# A minibinder for putative glycerol kinase 5

## The starting complex

The starting design is a 76-residue minibinder that lays one of its strands alongside a strand of its target, putative glycerol kinase 5 from Clupeocephala, possibly a single domain of that protein. Nothing here has been tested in an assay: all structures and effects on binding are model predictions.

Target sequence: MGTPRNGFSKRETFILSVDVGTTSIRCHVYDKSARIRGSCSTKVSLLYPQPGYVEIDPEDLWKGFVTVVKGAVQDSGLQMCQMESLGISTQRATFITWDRNTGKPFHNFITWQDLRAAELARSWNRSCAMKTVHGVMKMLHFLTRQKRFLAASLVVFTTQHVSLRLVWALNNIPQLRQAVEDGSCYFGTIDTWLLYKLTKGGYFIMK

Starting binder sequence: EEFGYLKIEEAFDIDEDYDEVIVKYDKETNIVYVIGYNAETGKYKTYKYKVDKNKIFFVRVPAKGRTLIFIFFPNV

The predicted pose of the binder on its target:
């Protein structure tokens, strides 16, 4: 009459894996033997508001994330409460800003494919202003203790560099500039946004 | 609630960028291990964090062009 299986104190648990890629969001449910028990994917809707601009609607990204997680669990025939962990892999060079008080983004995500800062990148790479930028990033590192600002002070800029896209946003979005001065602006990447949405604003890490 | 509103009570951020990362949570000891591999030096580094078995926590680690987040639900 004894059972051949161990683990009666706990039911078998599973792992959610979400890959937030450039063109799709994919979610898998894995068992402990690394076998896929369920899957769901959806496309990332890229927006092209002007030639050379590539943006993502942050709410559409969130909806897509939720959709594939729920879809993968439903595809597996398992329950969400059986998931012991959630792994998320996101691209790093896509940034967003939002108001910490309202949770409302000041602008869509500006992706790594976006070329809007190409003229600025070329100018900054050639100009004596690189020294000034390095000084500003060093000061931001000193004030925030974020190592990423120190690393940025040593880097040659490209259109893919998040700092140049942030400079563009500060120059072109007055409400963002004011929010930064007031200390009401959150800055982050896709991972930061997803964590913010998952916790409904209860957790934020500035890098 | 099943999804969408998580109370994350602990967070572990790793500031170094690695080429490959392994994250393992040992429920018996309540220690999470993060092993980062640097392909340029051929070396790896192990991080150990003691966690509260009753709290949801996450580990965030950069890995070559991507950010990896691992959220654990210890009471599942």
């Amino acid at each position: 009459m004894g059972t051949p299986r161990n683990g009666f104190s706990k039911r078998e648990t599973f792992i959610l894996s979400v890959d937030v890629g450039t063109t799709s969001i994919r979610c898998h449910v894995y068992d402990k033997s690394a076998r896929i028990r369920g899957s769901c994917s959806t496309k990332v809707s890229l927006l092209y508001p002007q030639p050379g601009y590539v943006e993502i609607d942050p709410e559409d990204l969130w909806k897509g994330f939720v959709t594939v997680v729920k879809g993968a669990v439903q595809d597996s025939g398992l329950q969400m409460c059986q998931m012991e962990s959630l792994g998320i892999s996101t691209q790093r060079a896509t940034f967003i800003t939002w108001d910490r008080n309202t949770g409302k983004p000041f602008h869509n995500f500006i992706t790594w494919q976006d070329l809007r800062a190409a003229e600025l990148a070329r100018s900054w790479n050639r100009s004596c202003a690189m020294k000034t930028v390095h000084g500003v990033m060093k000061m931001l590192h000193f004030l925030t203790r974020q190592k990423r600002f120190l690393a940025a002070s040593l880097v040659v800029f490209t259109t893919q560099h998040v700092s140049l896209r942030l400079v563009w946003a500060l120059n072109n979005i007055p409400q963002l500039r004011q929010a930064v001065e007031d200390g009401s602006c959150y800055f982050g990447t896709i991972d930061t946004w997803l964590l913010y949405k998952l916790t409904k604003g209860g957790y934020f890490i500035m890098k | 609630e099943e999804f969408g509103y998580l109370k994350i009570e602990e967070a572990f951020d790793i500031d170094e960028d690695y080429d490959e990362v392994i994250v393992k949570y040992d429920k018996e000891t309540n220690i999470v291990y993060v092993i980062g591999y640097n392909a340029e030096t051929g070396k790896y580094k192990t991080y150990k964090y003691k966690v509260d078995k009753n709290k949801i926590f996450f580990v965030r680690v950069p890995a070559k062009g991507r950010t990896l987040i691992f959220i654990f639900f210890p009471n599942v």

Binder residues T67, I69, I71 and F73 form backbone hydrogen bonds with target T90, I88, L86 and E84, respectively. Nearby, binder R66 and R60 form salt bridges with target D19 and D191. In the binder's N-terminal loop, F3 rests against target F65, V69, M80 and L198.

Each candidate is compared with the parent sequence, the most favorable design at that point. Swaps always refer to the binder, and target residues are labeled as such.

## The pairing strand and the N-terminal region

The predicted grip of the Y5G+F73M candidate on the target tightens. Y5 lies against target K200, whereas G5 makes a backbone hydrogen bond with target L198, perhaps because glycine lets the loop bend closer. M73 keeps the contacts of F73 with target E84 and S85. Neither swap can be credited alone, and both enter the parent sequence.

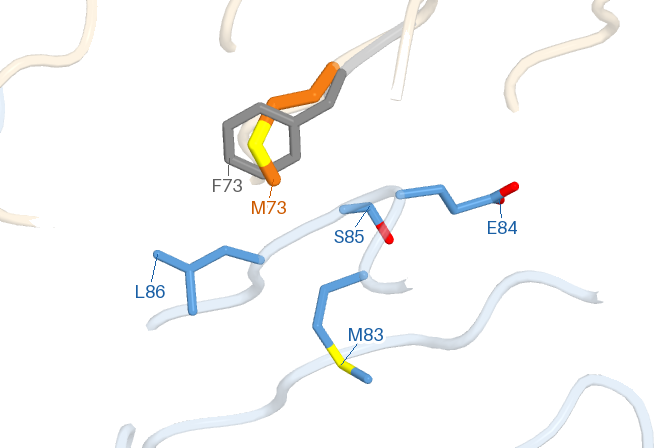
F73M beside target M83, E84, S85 and L86, with the old side chain gray, the new one orange and target residues blue. Each close-up shows one of several predicted models, with close polar atoms joined by dashes; some don't hold up in repeat predictions, and the text doesn't count them.

The G65E+R66Q candidate is expected to bind less well. E65 gains a backbone hydrogen bond with target R92. Q66 still hydrogen-bonds to target S89, but gives up the salt bridge to target D19 and the bonds to the backbone of target V20 and S89. A shorter, neutral side chain probably cannot replace arginine here.

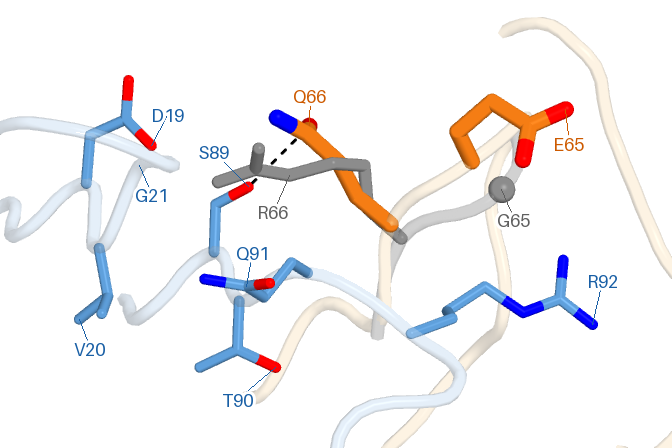
R66Q and G65E near target D19, V20, S89, T90 and R92.

With E9L+F70L, predicted binding is greatly diminished, and the binder cannot be placed reliably on the target. In the parent sequence, E9 has no lasting target contact and F70 only grazes target L86 and G87. These contacts do not explain the loss, though either residue might support the binder's own fold.

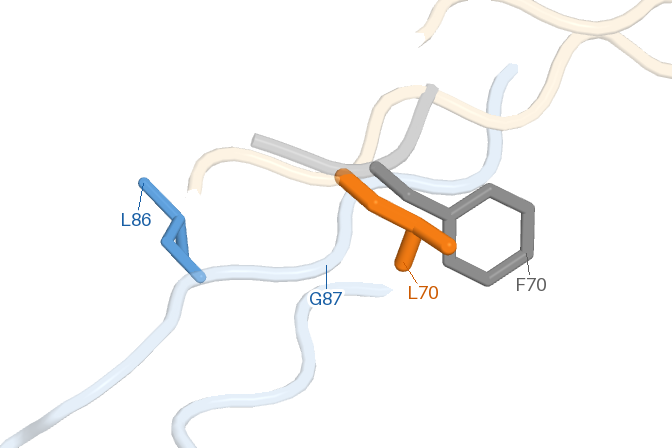
F70L beside target L86 and G87.

Modeling suggests that, upon E9N+I71Q, the binder loses much of its affinity, again leaving its position uncertain. I71 normally meets target L86 through both backbone and side chain, and a polar glutamine may suit that hydrophobic neighbor poorly. However, this candidate and the previous one both replace E9, so that position could also be responsible.

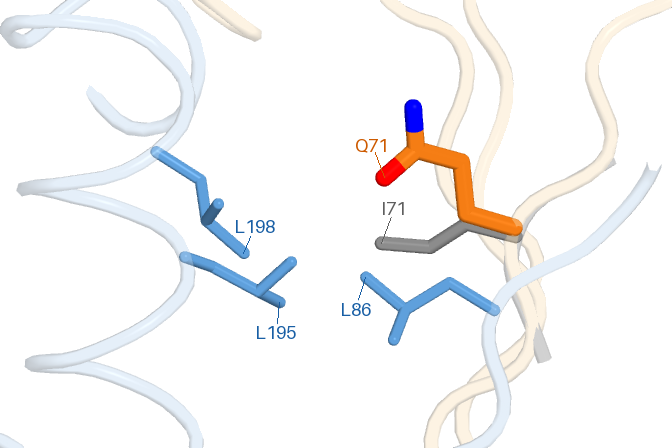
I71Q near target L86, L195 and L198.

For A11V+M73R, the prediction is weaker binding than with the parent sequence. V11, like A11, only brushes target Y203. R73 keeps the backbone bond to target E84 and adds hydrogen bonds to the backbone of target M80, C81 and M83, but no longer lies against target E84 and S85. The new polar contacts may not repay the lost packing.

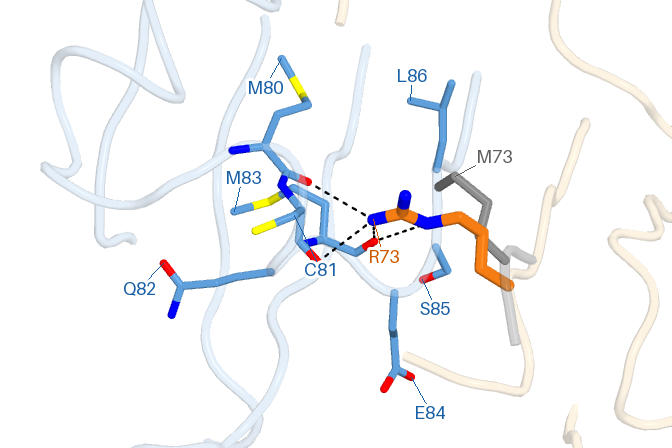
M73R beside the target segment from M80 to L86.

## The loop near target K200

The modeled grip of the E2D candidate tightens. E2 has no persistent partner, while the shorter D2 comes into light contact with target K200. An acid placed near this lysine plausibly helps, although the contact is slim evidence for a mechanism. Binder R60 also ends up near the like-charged target K207. E2D is carried forward.

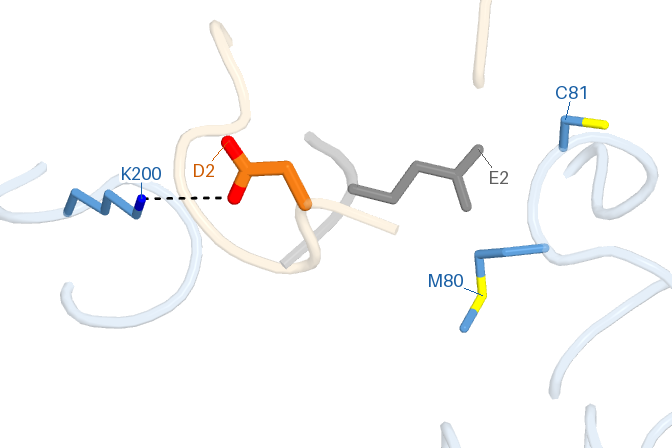
E2D near target M80, C81 and K200.

The D2E+G4K candidate is predicted to bind far worse. The restored E2 brushes target K70 instead of K200, and K4 sits loosely by target L198 and K200, where glycine sat before. Binder G5 loses its backbone bond to target L198. Undoing E2D probably costs something, and a lysine beside target K200 may add repulsion or distort the loop.

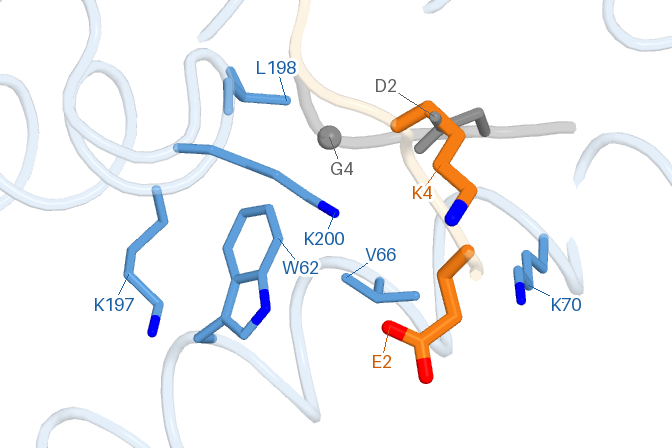
G4K and D2E near target K70, K197, L198 and K200.

## The patch around target D191 and K207

When D13L is examined, computed binding is essentially unaffected. Neither aspartate nor leucine holds a steady target contact in this comparison. Binder R60 loses its hydrogen bond to target T192, which suggests that this bond is dispensable. The parent sequence keeps D13.

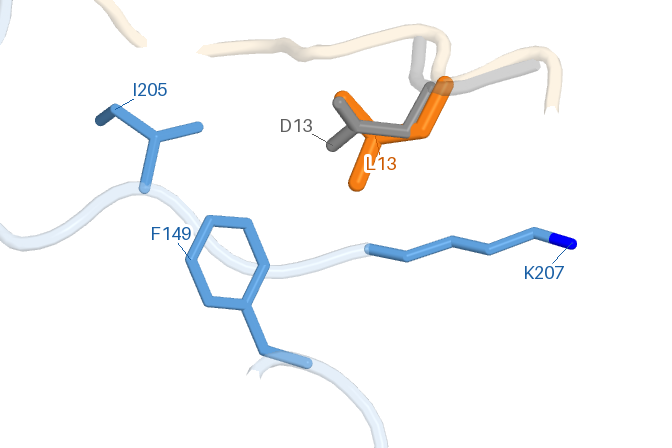
D13L near target F149, I205 and K207.

Modeling suggests that, upon F58L+R60Q, the binder loses affinity. L58 touches target L195 just as F58 does. Q60 trades the salt bridge with target D191 for a neutral hydrogen bond and no longer bonds to target T192. The charge pair appears to be worth more than relief from the nearby target K207, though the smaller side chain at 58 may contribute.

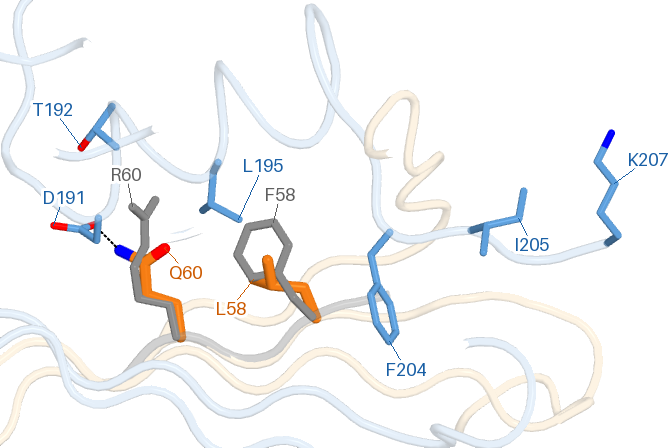
R60Q and F58L near target D191, T192, L195 and K207.

## The strand beside target S85 and S89

For F72M, the prediction is much weaker binding. F72 rests on target S85, while M72 touches both target E84 and S85, and binder F70 also comes to meet target S85. Added contacts therefore do not account for this result. The flat, rigid ring may hold this end of the strand in a way that flexible methionine cannot.

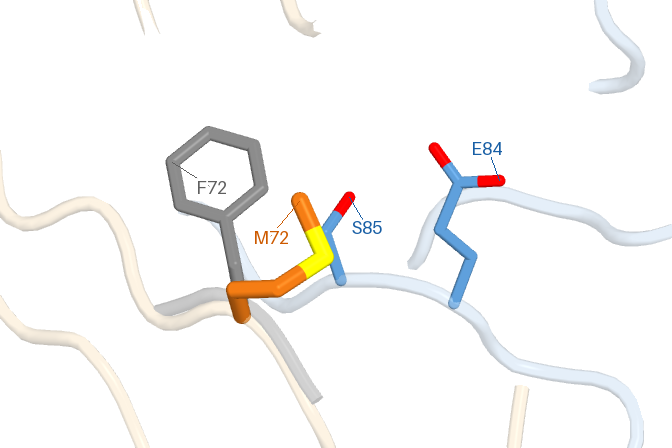
F72M beside target E84 and S85.

The expected grip of the D2G+F72I candidate loosens. G2 gives up the light contact with target K200, and the branched I72 only skims target E84 and S85. Both changes remove features that other candidates suggest are useful, so the loss cannot be assigned to one.

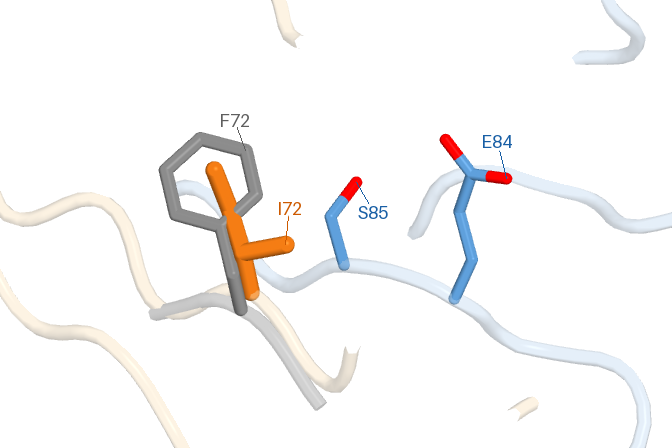
F72I beside target E84 and S85.

The G4S+M73F candidate is predicted to bind about as well as the parent sequence. S4 settles against target K200, while binder F3 loses contact with target W62. F73 keeps the backbone bond to target E84 and lies against target E84 and S85. Either hydrophobic residue seems workable at 73, unless the swaps offset each other. Neither swap is kept.

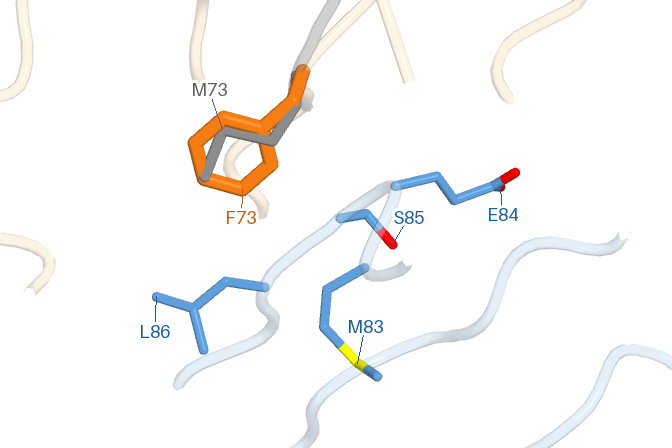
M73F beside target M83, E84, S85 and L86.

With A11W+L68F, modeled binding is about unchanged. W11, like A11 in this comparison, finds no stable target partner, and F68 rests on target S89 as L68 does. Binder R66 gains a backbone hydrogen bond to target R92, while R60 loses its bond to target T192. The extra bulk seems tolerated but unproductive, and the parent sequence stands.

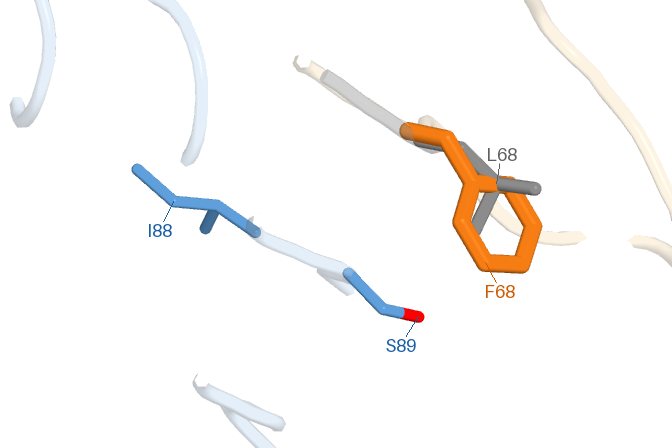
L68F beside target I88 and S89.

## Around target R92 and D191

Modeling suggests that, upon D52K+P62K, the binder gains affinity. Position 52 stays clear of the target with either residue. P62 only grazes target R92, whereas K62 lies against it, and binder R66 gains the backbone bond to target R92. Lysine's long aliphatic stem may make the contact despite the like charges, but the distant charge reversal could also matter. Both swaps join the parent sequence.

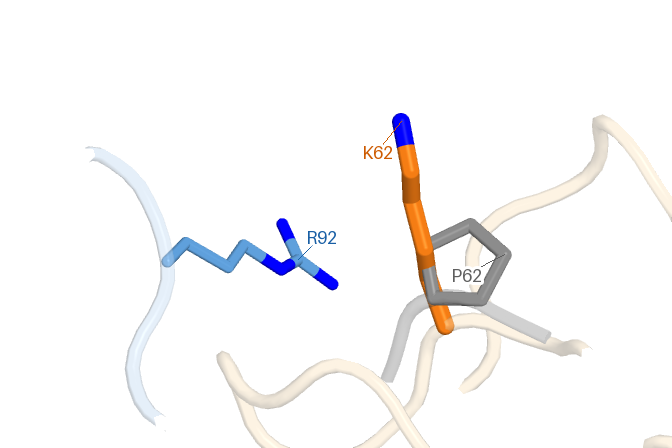
P62K beside target R92.

For K62R+F72L, the prediction is weaker binding. R62 still rests against target R92, but the R66 backbone bond to that residue disappears. L72 shifts from target S85 to E84, and binder F3 and F58 lose contact with target F65 and Y203, respectively. The result fits a preference for phenylalanine at 72 and leaves the effect of R62 unresolved.

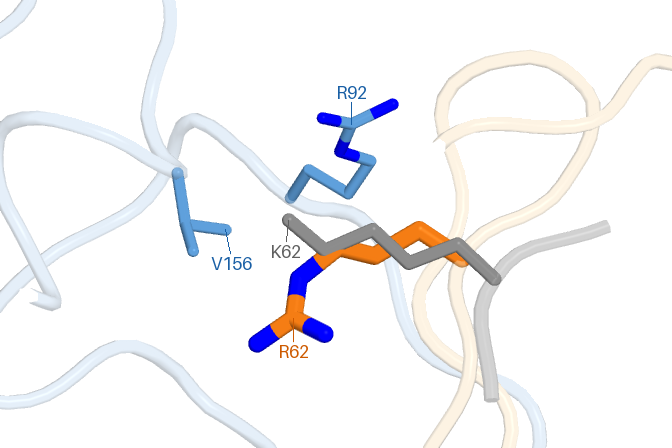
K62R near target R92 and V156.

The predicted grip of the I8Q+R60I candidate loosens sharply. Q8 contacts target Y203 instead of T199. I60 leans on target L195 and Y203, abandoning the salt bridge to target D191 and the hydrogen bond to target T192. As with glutamine at 60, losing the charge pair is a likely cause, though the polar residue at 8 may add to the cost.

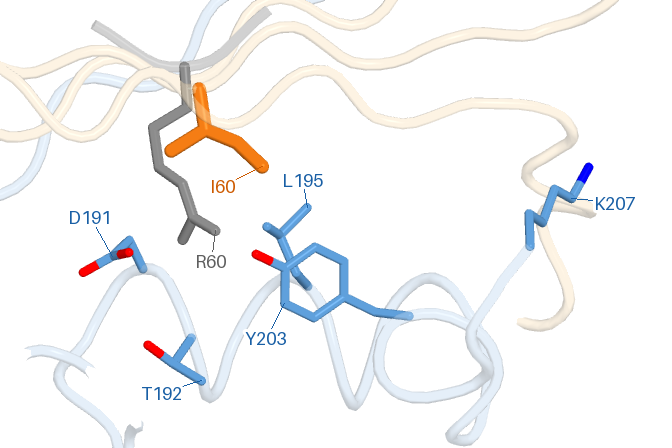
R60I near target D191, T192, L195, Y203 and K207.

The E9K+I69N candidate is expected to bind less well. K9 loses the faint contact E9 has with target M206. N69 keeps the backbone bond to target I88 and hydrogen-bonds to target D191, but gives up the hydrophobic contact with target L195. That may be a poor trade, although the replacement of E9 again clouds the interpretation.

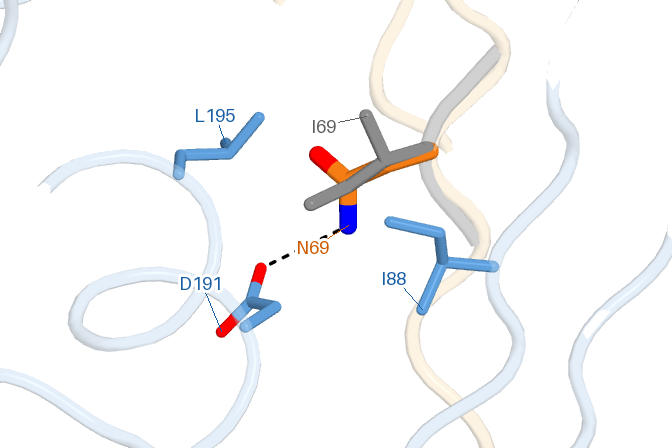
I69N near target I88, D191 and L195.

## The resulting design

The best design carries E2D, Y5G, D52K, P62K and F73M. It is predicted to bind far better than the starting design, and its interface is modeled with confidence. In this model, binder D2 forms a salt bridge with target K200, and binder D13 forms one with target K207.

Final binder sequence: EDFGGLKIEEAFDIDEDYDEVIVKYDKETNIVYVIGYNAETGKYKTYKYKVKKNKIFFVRVKAKGRTLIFIFMPNV

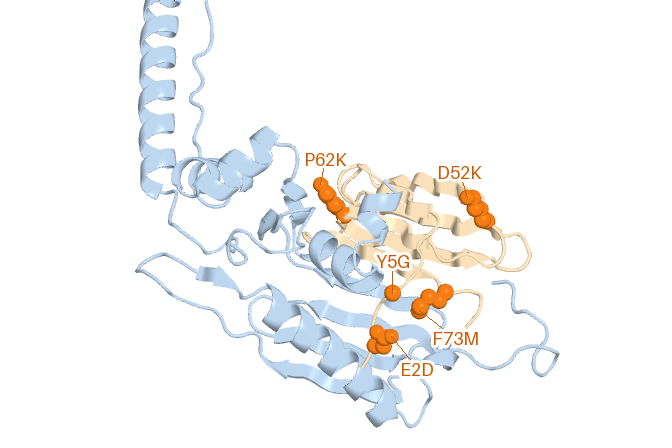
The whole final complex, with the target pale blue, the binder pale orange and side chains that differ from the start as orange spheres.

## What the target wants from a binder

The predictions favor a binder strand that pairs with target E84 to T90 and carries hydrophobic side chains: isoleucine at 69 and 71, phenylalanine at 72, and methionine or phenylalanine at 73. They also favor arginines at 60 and 66, facing target D191 and D19, and a lysine at 62 beside target R92. Of these preferences, only F72 is isolated by a single swap.

In the N-terminal loop, the favored arrangement has aspartate at 2 near target K200, small residues at 4 and 5, and F3 against the target's hydrophobic helical surface, although F3 itself is never varied.

The models argue against neutralizing either arginine, replacing F72, or exchanging hydrophobic contacts along the strand for polar ones, even where new hydrogen bonds form. E9 and F70 also warrant caution despite their sparse contacts, since every candidate that changes either is predicted to bind worse. Hydrophobic replacements at 11, 13 and 68 bring no predicted gain.